Refining a minibinder against a putative transcriptional regulator

The target was a putative transcriptional regulator from Pseudomonadota, possibly a single domain of the full protein.

Target sequence: MIKCHLSRIMGEQKLKIADVARDTGINRGTITRLYQETAVRVEFDVLEQLCVYLRCDITELLELKAEAANEGNTHK

Starting minibinder, 76 residues: SPLERLMRKARRSLARFLRQIKNYLEANPEAADEVGAAMRKIEGRTSPDLIPQEPLSAEELIRILQRQIDEVEADQ

Predicted complex (target, then binder):
């Protein structure tokens, strides 16, 4: 349903989890769970801090994906 | 300030993402359980009480989404 692109964006900018945690002050475990897409929840403040740090929009970090259905909505 | 400008941009992008979810649910009310689970991944600064753990109807979720959009757009 919601895809988190943190790992891709960090890879594009050659950032490691330790770099992001150090520079943002966000708990390393929180970043790790978002990176691995195992996070059960994420606070809005965390998303804002990541978007500011990565210089991206929240819509680039999070993507609403349609479920796998054979409807005509195959593109956002 | 430059930081304040970036934070406002992040808030506008959150509002856009929330509108994407709201629009999807309006078109697909049967997806209420999936949308509820997705919304619990994105919690506000206050508390998880804004998005209850039990299943909600599409109508209830739409009201919550609109409230969150309004709060995000009113908050600088």
């Amino acid at each position: 349903m919601i895809k988190c692109h943190l790992s891709r964006i960090m890879g594009e900018q050659k950032l490691k989890i330790a770099d992001v945690a150090r520079d943002t002050g966000i708990n390393r475990g929180t970043i790790t769970r978002l990176y691995q897409e195992t996070a059960v929840r994420v606070e809005f403040d965390v998303l804002e801090q990541l978007c500011v740090y990565l210089r991206c929009d929240i819509t680039e970090l999070l993507e609403l994906k349609a479920e796998a259905a054979n409807e005509g909505n195959t593109h956002k | 300030s430059p930081l304040e400008r970036l934070m406002r941009k992040a808030r506008r992008s959150l509002a856009r993402f929330l509108r994407q979810i709201k629009n999807y649910l309006e078109a697909n009310p049967e997806a209420a359980d999936e949308v509820g689970a997705a919304m619990r991944k994105i919690e506000g600064r206050t508390s998880p009480d804004l998005i209850p753990q039990e299943p909600l109807s599409a109508e209830e979720l739409i009201r919550i989404l609109q409230r969150q959009i309004d709060e995000v757009e009113a908050d600088q």

The site combined the target's hydrophobic I2, F44, I58, L62 and L64 with its charged R41, D45, E48 and D57. The starting binder laid its first helix across this surface and made backbone hydrogen bonds to target V42 and F44. All structures and effects on binding described here were computed, not measured. Each variant was made from, and compared with, the best design so far, called the parent.

1. The K9Y+S13H variant's engagement with the target was predicted to fade. In the binder's first helix, K9 had only grazed target D57, while S13 had rested against target D57 and I58 and hydrogen-bonded to the I58 backbone. Larger rings may have fitted poorly here, but the variant gave no reliable pose in which to check. The parent was kept.

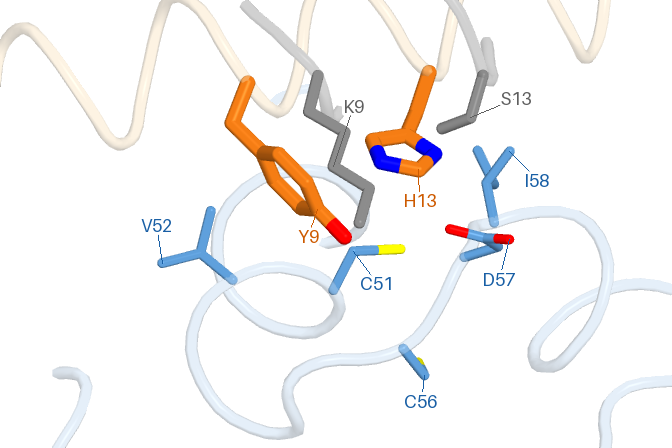
S13H and K9Y near target V52, D57 and I58, with old side chains in gray, new ones in orange and target residues in blue. In every panel, a dashed line is a polar contact in that particular model; a bond that most other predictions lack is treated as absent in the text.

2. The computed read on K41D+E43G+A58R was a probable loss in affinity. Binder K41 in the first strand and E43 in the following loop had both made backbone bonds to the target, and E43 had formed a salt bridge with target R41. A58, in the binder's second helix, had no lasting contact. Glycine cannot make that bridge and may have loosened the loop, though the variant could not be placed with confidence. It was dropped.

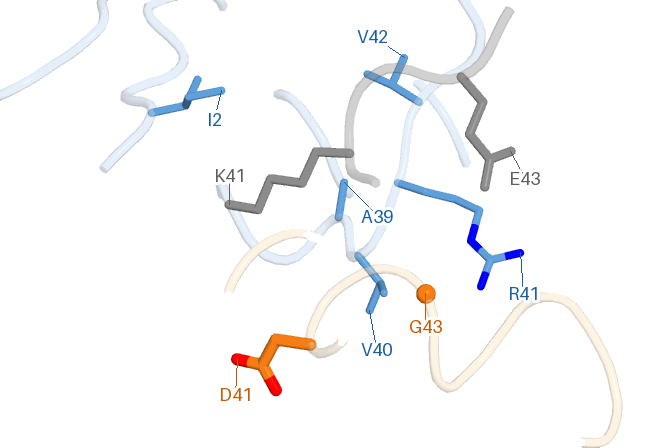
E43G and K41D, overlaid on the parent's pose, near target V40, R41 and V42.

3. R11N+R45Y was expected to weaken binding. R11, in the binder's first helix, had touched target F44 and paired with target E48, while R45, in its second strand, had lain against target D45. Removing positive charges beside acidic residues was a plausible cost, but no dependable pose emerged. Both arginines stayed.

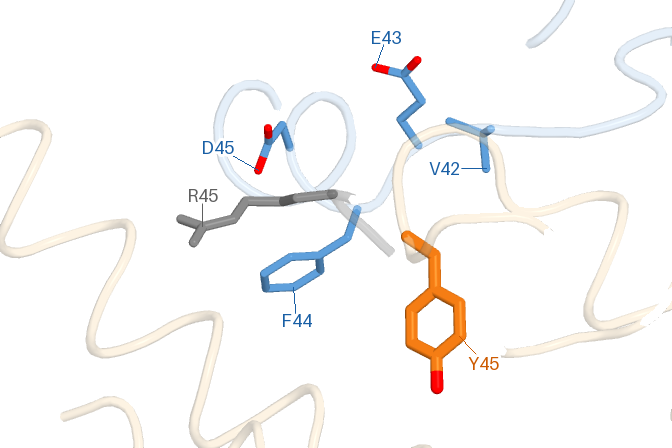
R45Y, overlaid on the parent's pose, near target E43, F44 and D45.

4. The M7S variant's modelled engagement likely remained steady. Binder M7, in the loop before the first helix, had only brushed target E48 and V52, so there was perhaps little to lose. The serine's placement was uncertain, and the parent was unchanged.

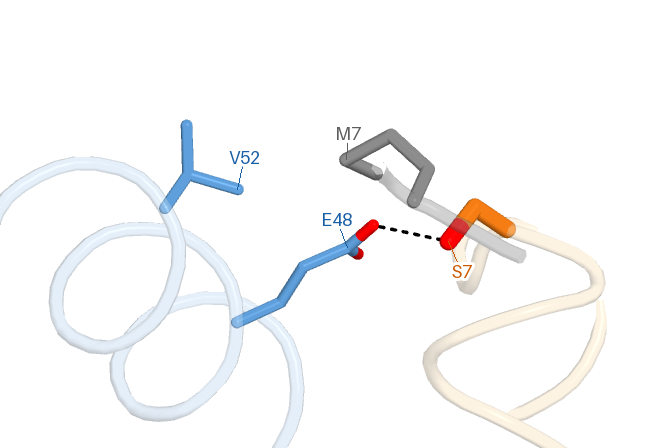
M7S beside target E48 and V52.

5. For M7S+G36P+P48M, the prediction was a large gain in affinity. The binder shifted its pose, and S7 now hydrogen-bonded to target E48. Binder positions 36 and 48 had lacked stable contacts, but now P36, in a loop, met target I2, and M48, in the second strand, lay against target F44 and paired its backbone with target V42. Proline has no backbone NH, so replacing P48 may have helped the strand to pair. Binder L3 and L6 also reached target F44, L6 traded target V52 for E48, and S13 lost some of its contacts. Since M7S alone had changed little, one or both of the other replacements were probably needed. This variant became the parent.

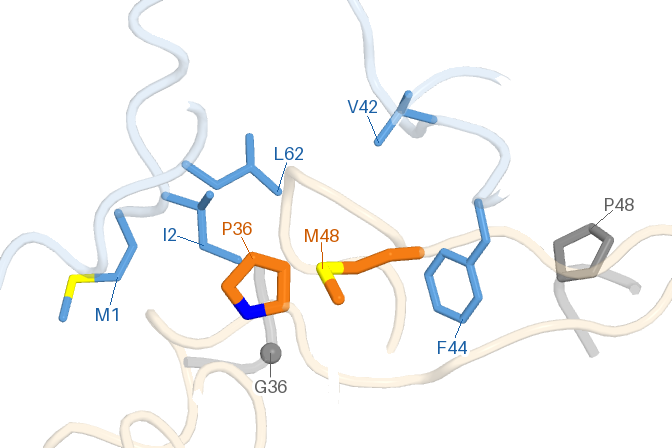
P48M and G36P near target I2, V42 and F44, with the old binder overlaid on the new pose.

6. L3W+M48T was expected to weaken binding greatly. Binder L3, in the opening loop, had leaned on target F44, whereas W3 found no steady partner. Binder T48 kept both the backbone bond to target V42 and contact with F44, while binder F17 lost target E63. Poorer coverage of F44 could explain the result, with either replacement contributing. Neither was kept.

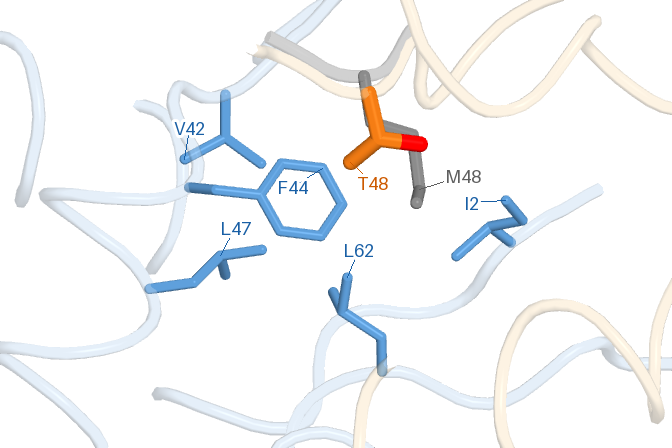
M48T among target I2, V42, F44, L47 and L62.

7. The L6F variant's engagement was predicted to hold steady. In the binder's opening loop, phenylalanine retained leucine's contacts with target F44 and E48 and added D45. Elsewhere, binder I42 reached target R41, and binder M48 and L50 made new contacts with target I2. The added contacts brought no clear computed benefit, and L6 stayed.

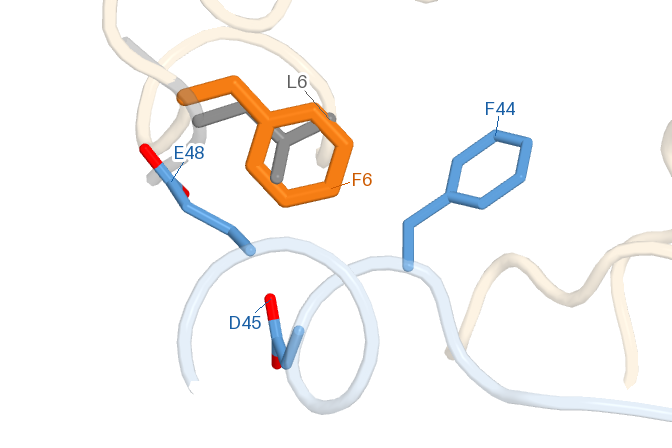
L6F beside target F44, D45 and E48.

8. The modelled verdict on F17Y+L50E was a large loss in affinity. F17, in the binder's first helix, had nestled among target I2, L62, E63 and L64. L50, in the loop after its second strand, had covered target I2 and A39 through V42. A hydroxyl and a carboxylate would probably be costly to bury in such largely nonpolar surroundings, although no trustworthy pose was available. The parent stood.

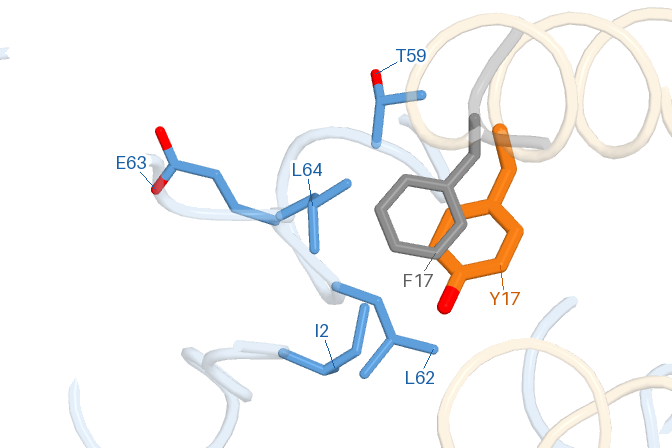
F17Y among target I2, L62, E63 and L64.

9. Y24I+I51V was expected to weaken binding sharply. Y24, in the binder's first helix, had lain over target L64 and A66, and binder loop residue I51 had touched target V40. The smaller side chains may have fallen short of these partners, but the variant's pose was unresolved. It was set aside.

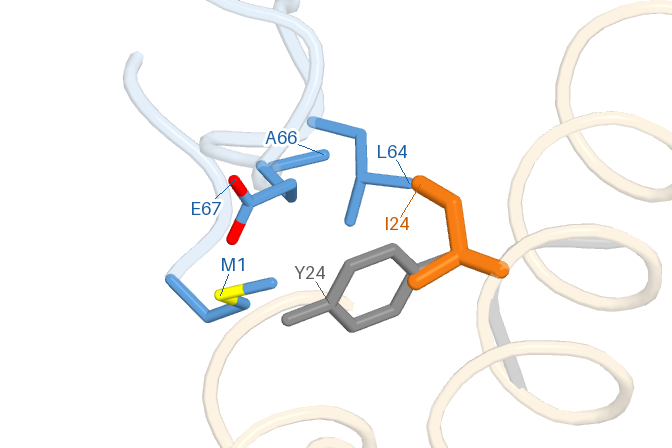
Y24I, overlaid on the parent's pose, near target M1, L64, A66 and E67.

10. With R45N, computed engagement likely stayed level. In the binder's second strand, R45 had formed a salt bridge with target E43, which asparagine scarcely reached. The bridge apparently contributed little, as is common when water competes for charged groups. R45 was retained.

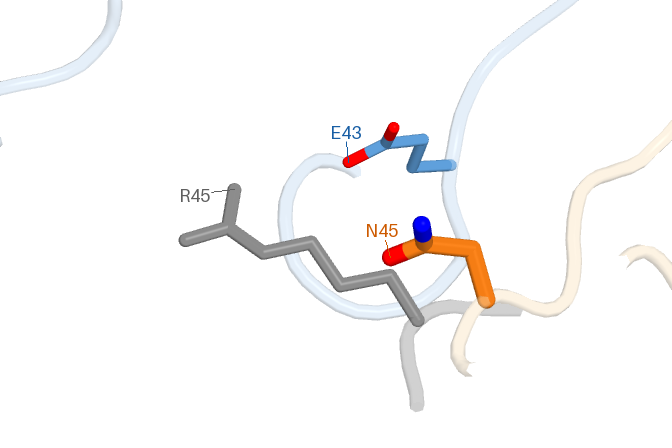
R45N beside target E43.

11. The computed read on A10T was a probable gain in affinity. In the binder's first helix, alanine had simply touched target E48, whereas threonine kept that contact and added a hydrogen bond. Binder F17 also reached target I58, M48 met target I2, and L50 gained a backbone bond to that same residue. This lone replacement earned the credit, plausibly because its hydroxyl suited the nearby carboxylate. It was carried forward.

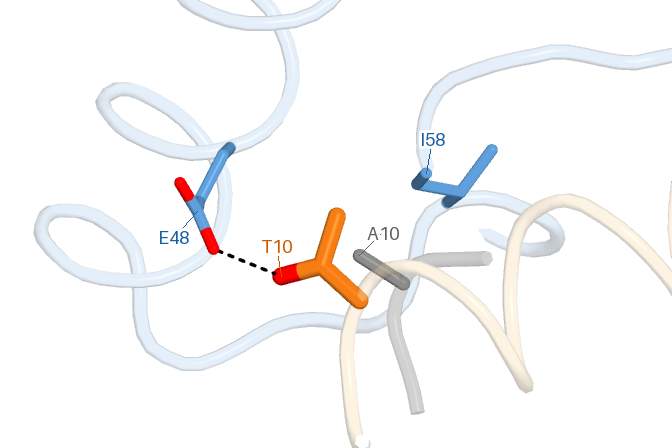
A10T beside target E48 and I58.

12. P36Y was expected to weaken binding severely. The binder's loop proline had sat against target M1 and I2, but tyrosine made no lasting contact, and the pose moved. Binder E34 lost its backbone bond to target M1, and binder M39 left target F44. New contacts from binder A38 to target I2 and from binder K41 to target V42 evidently did not compensate. The compact, rigid proline may have held this loop in place, and it was kept.

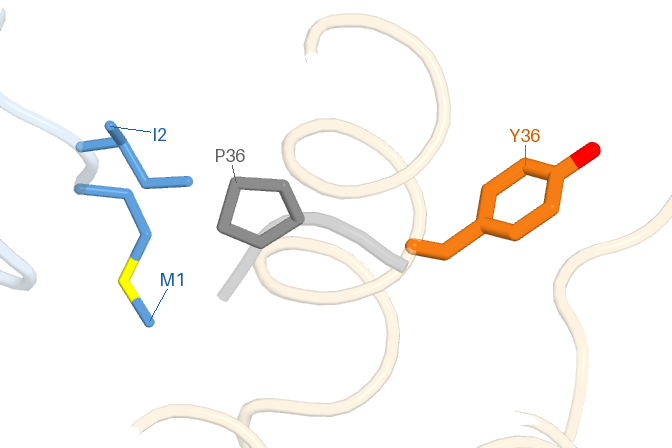
P36Y near target M1 and I2.

13. The M39L+D49A variant's predicted engagement likely faded. In the binder's first strand, leucine lost methionine's contact with target F44. In the second, alanine gave up the salt bridge to target R41 and only skimmed the surface. Binder F17 also lost target I58. Either replacement could have been responsible, and neither was adopted.

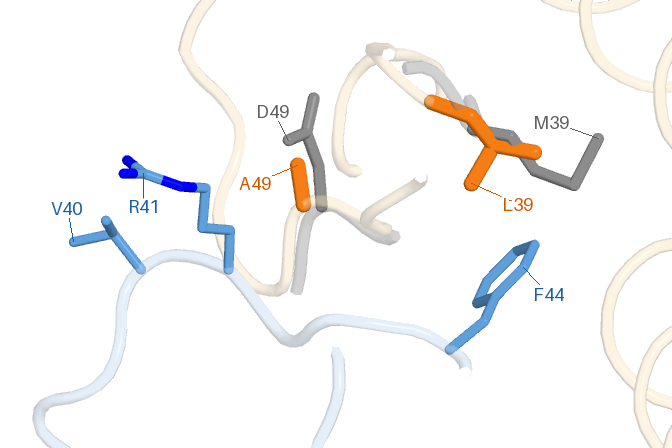
D49A and M39L near target V40, R41 and F44.

14. For L14F+I21L+R40L, the calculation pointed to a loss in affinity. In the binder's first helix, F14 kept target F44 and added I58, while L21 still touched target L64. In its first strand, L40 removed a positive charge close to target R41. These changes looked harmless or helpful, and apart from binder M48 losing target I2, the contacts offered little explanation. The parent remained.

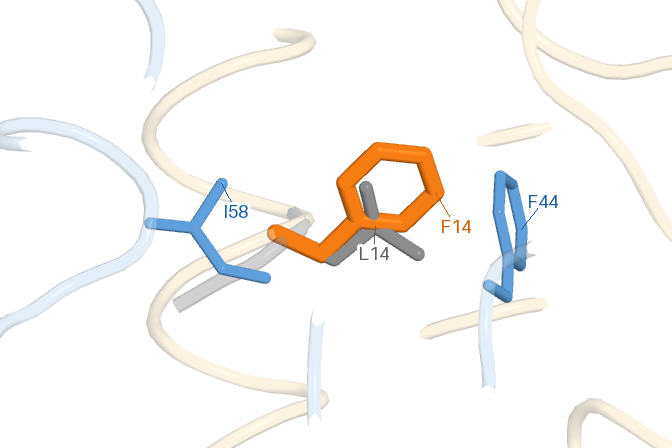
L14F beside target F44 and I58.

15. S13A+L50V was expected to weaken binding substantially. Binder helix residue S13 had hydrogen-bonded to target D57 and the I58 backbone, which alanine's side chain cannot do. Binder loop residue L50 had spanned target I2 and A39 through V42, a reach that the shorter valine may have lacked. Without a credible pose, both explanations stayed tentative. The variant was discarded.

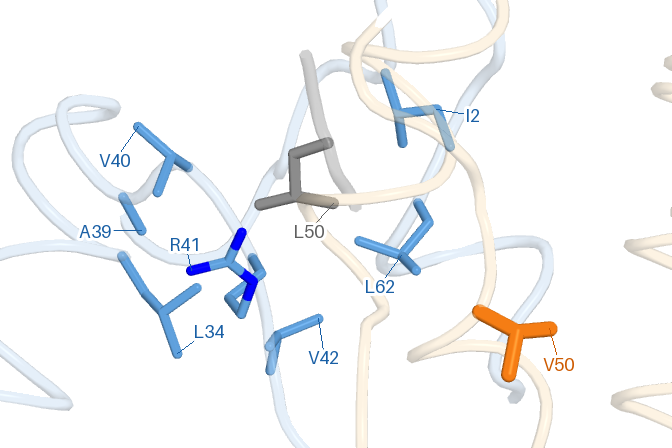
L50V, overlaid on the parent's pose, near target I2, A39, V40, R41 and V42.

16. The E34K+L61K variant's engagement was predicted to intensify. Binder loop residue 34 kept its backbone bond to target M1 and, as lysine, also lay against target E67. Position 61, in the binder's second helix, had no stable contact before or after. Binder F17 exchanged target I58 for L64, while M48's contact and L50's backbone bond with target I2 disappeared. A positive charge beside the acidic E67 was a plausible source of the gain, although E34K was never tested alone. Both replacements were kept.

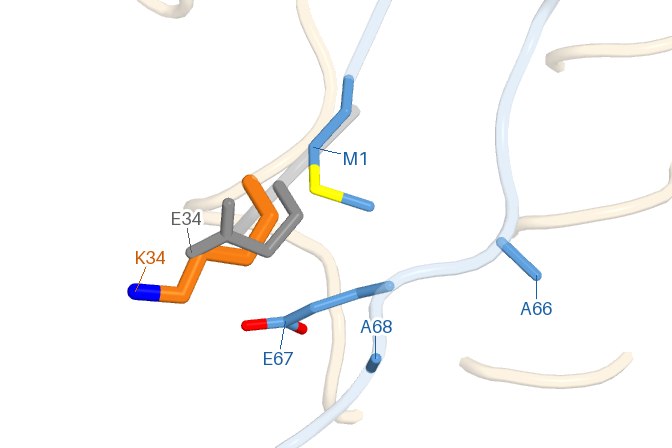
E34K near target M1, A66, E67 and A68.

The best design overall was variant 16, which carried M7S+A10T+E34K+G36P+P48M+L61K. It was predicted to bind far better than the starting design, and its interface was modelled with confidence.

Final sequence: SPLERLSRKTRRSLARFLRQIKNYLEANPEAADKVPAAMRKIEGRTSMDLIPQEPLSAEEKIRILQRQIDEVEADQ

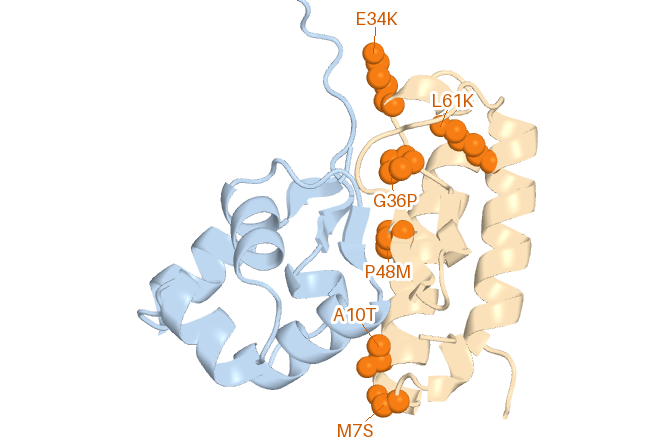
The whole final complex, with the target in pale blue, the binder in pale orange and side chains that differ from the start as orange spheres.

The predictions favored a binder that covered the target's hydrophobic surface and paired with its backbone. Binder L3, L6, L14, M39 and M48 gathered around target F44, while binder F17, I21 and Y24 covered the patch around target L64. Binder T46, M48, L50 and I51 made backbone bonds along target V40 to F44, with leucine at 50 also supplying broad nonpolar contact. Proline at binder position 36 and methionine at 48 both belonged to the favored arrangement.

Around that core, the predictions favored small hydroxyl side chains at binder positions 7, 10 and 13, facing target E48 and D57, with the clearest evidence for T10. Complementary charges, binder D49 by target R41 and binder K34 by target E67, were supported only by combined replacements, while positions 6 and 45 each tolerated a change. The clearest thing to avoid was tyrosine in place of P36. Combined replacements also argued against added polarity at binder 17 and 50, smaller side chains at 24, 48, 50 and 51, and extra bulk at 3, 13 and 14.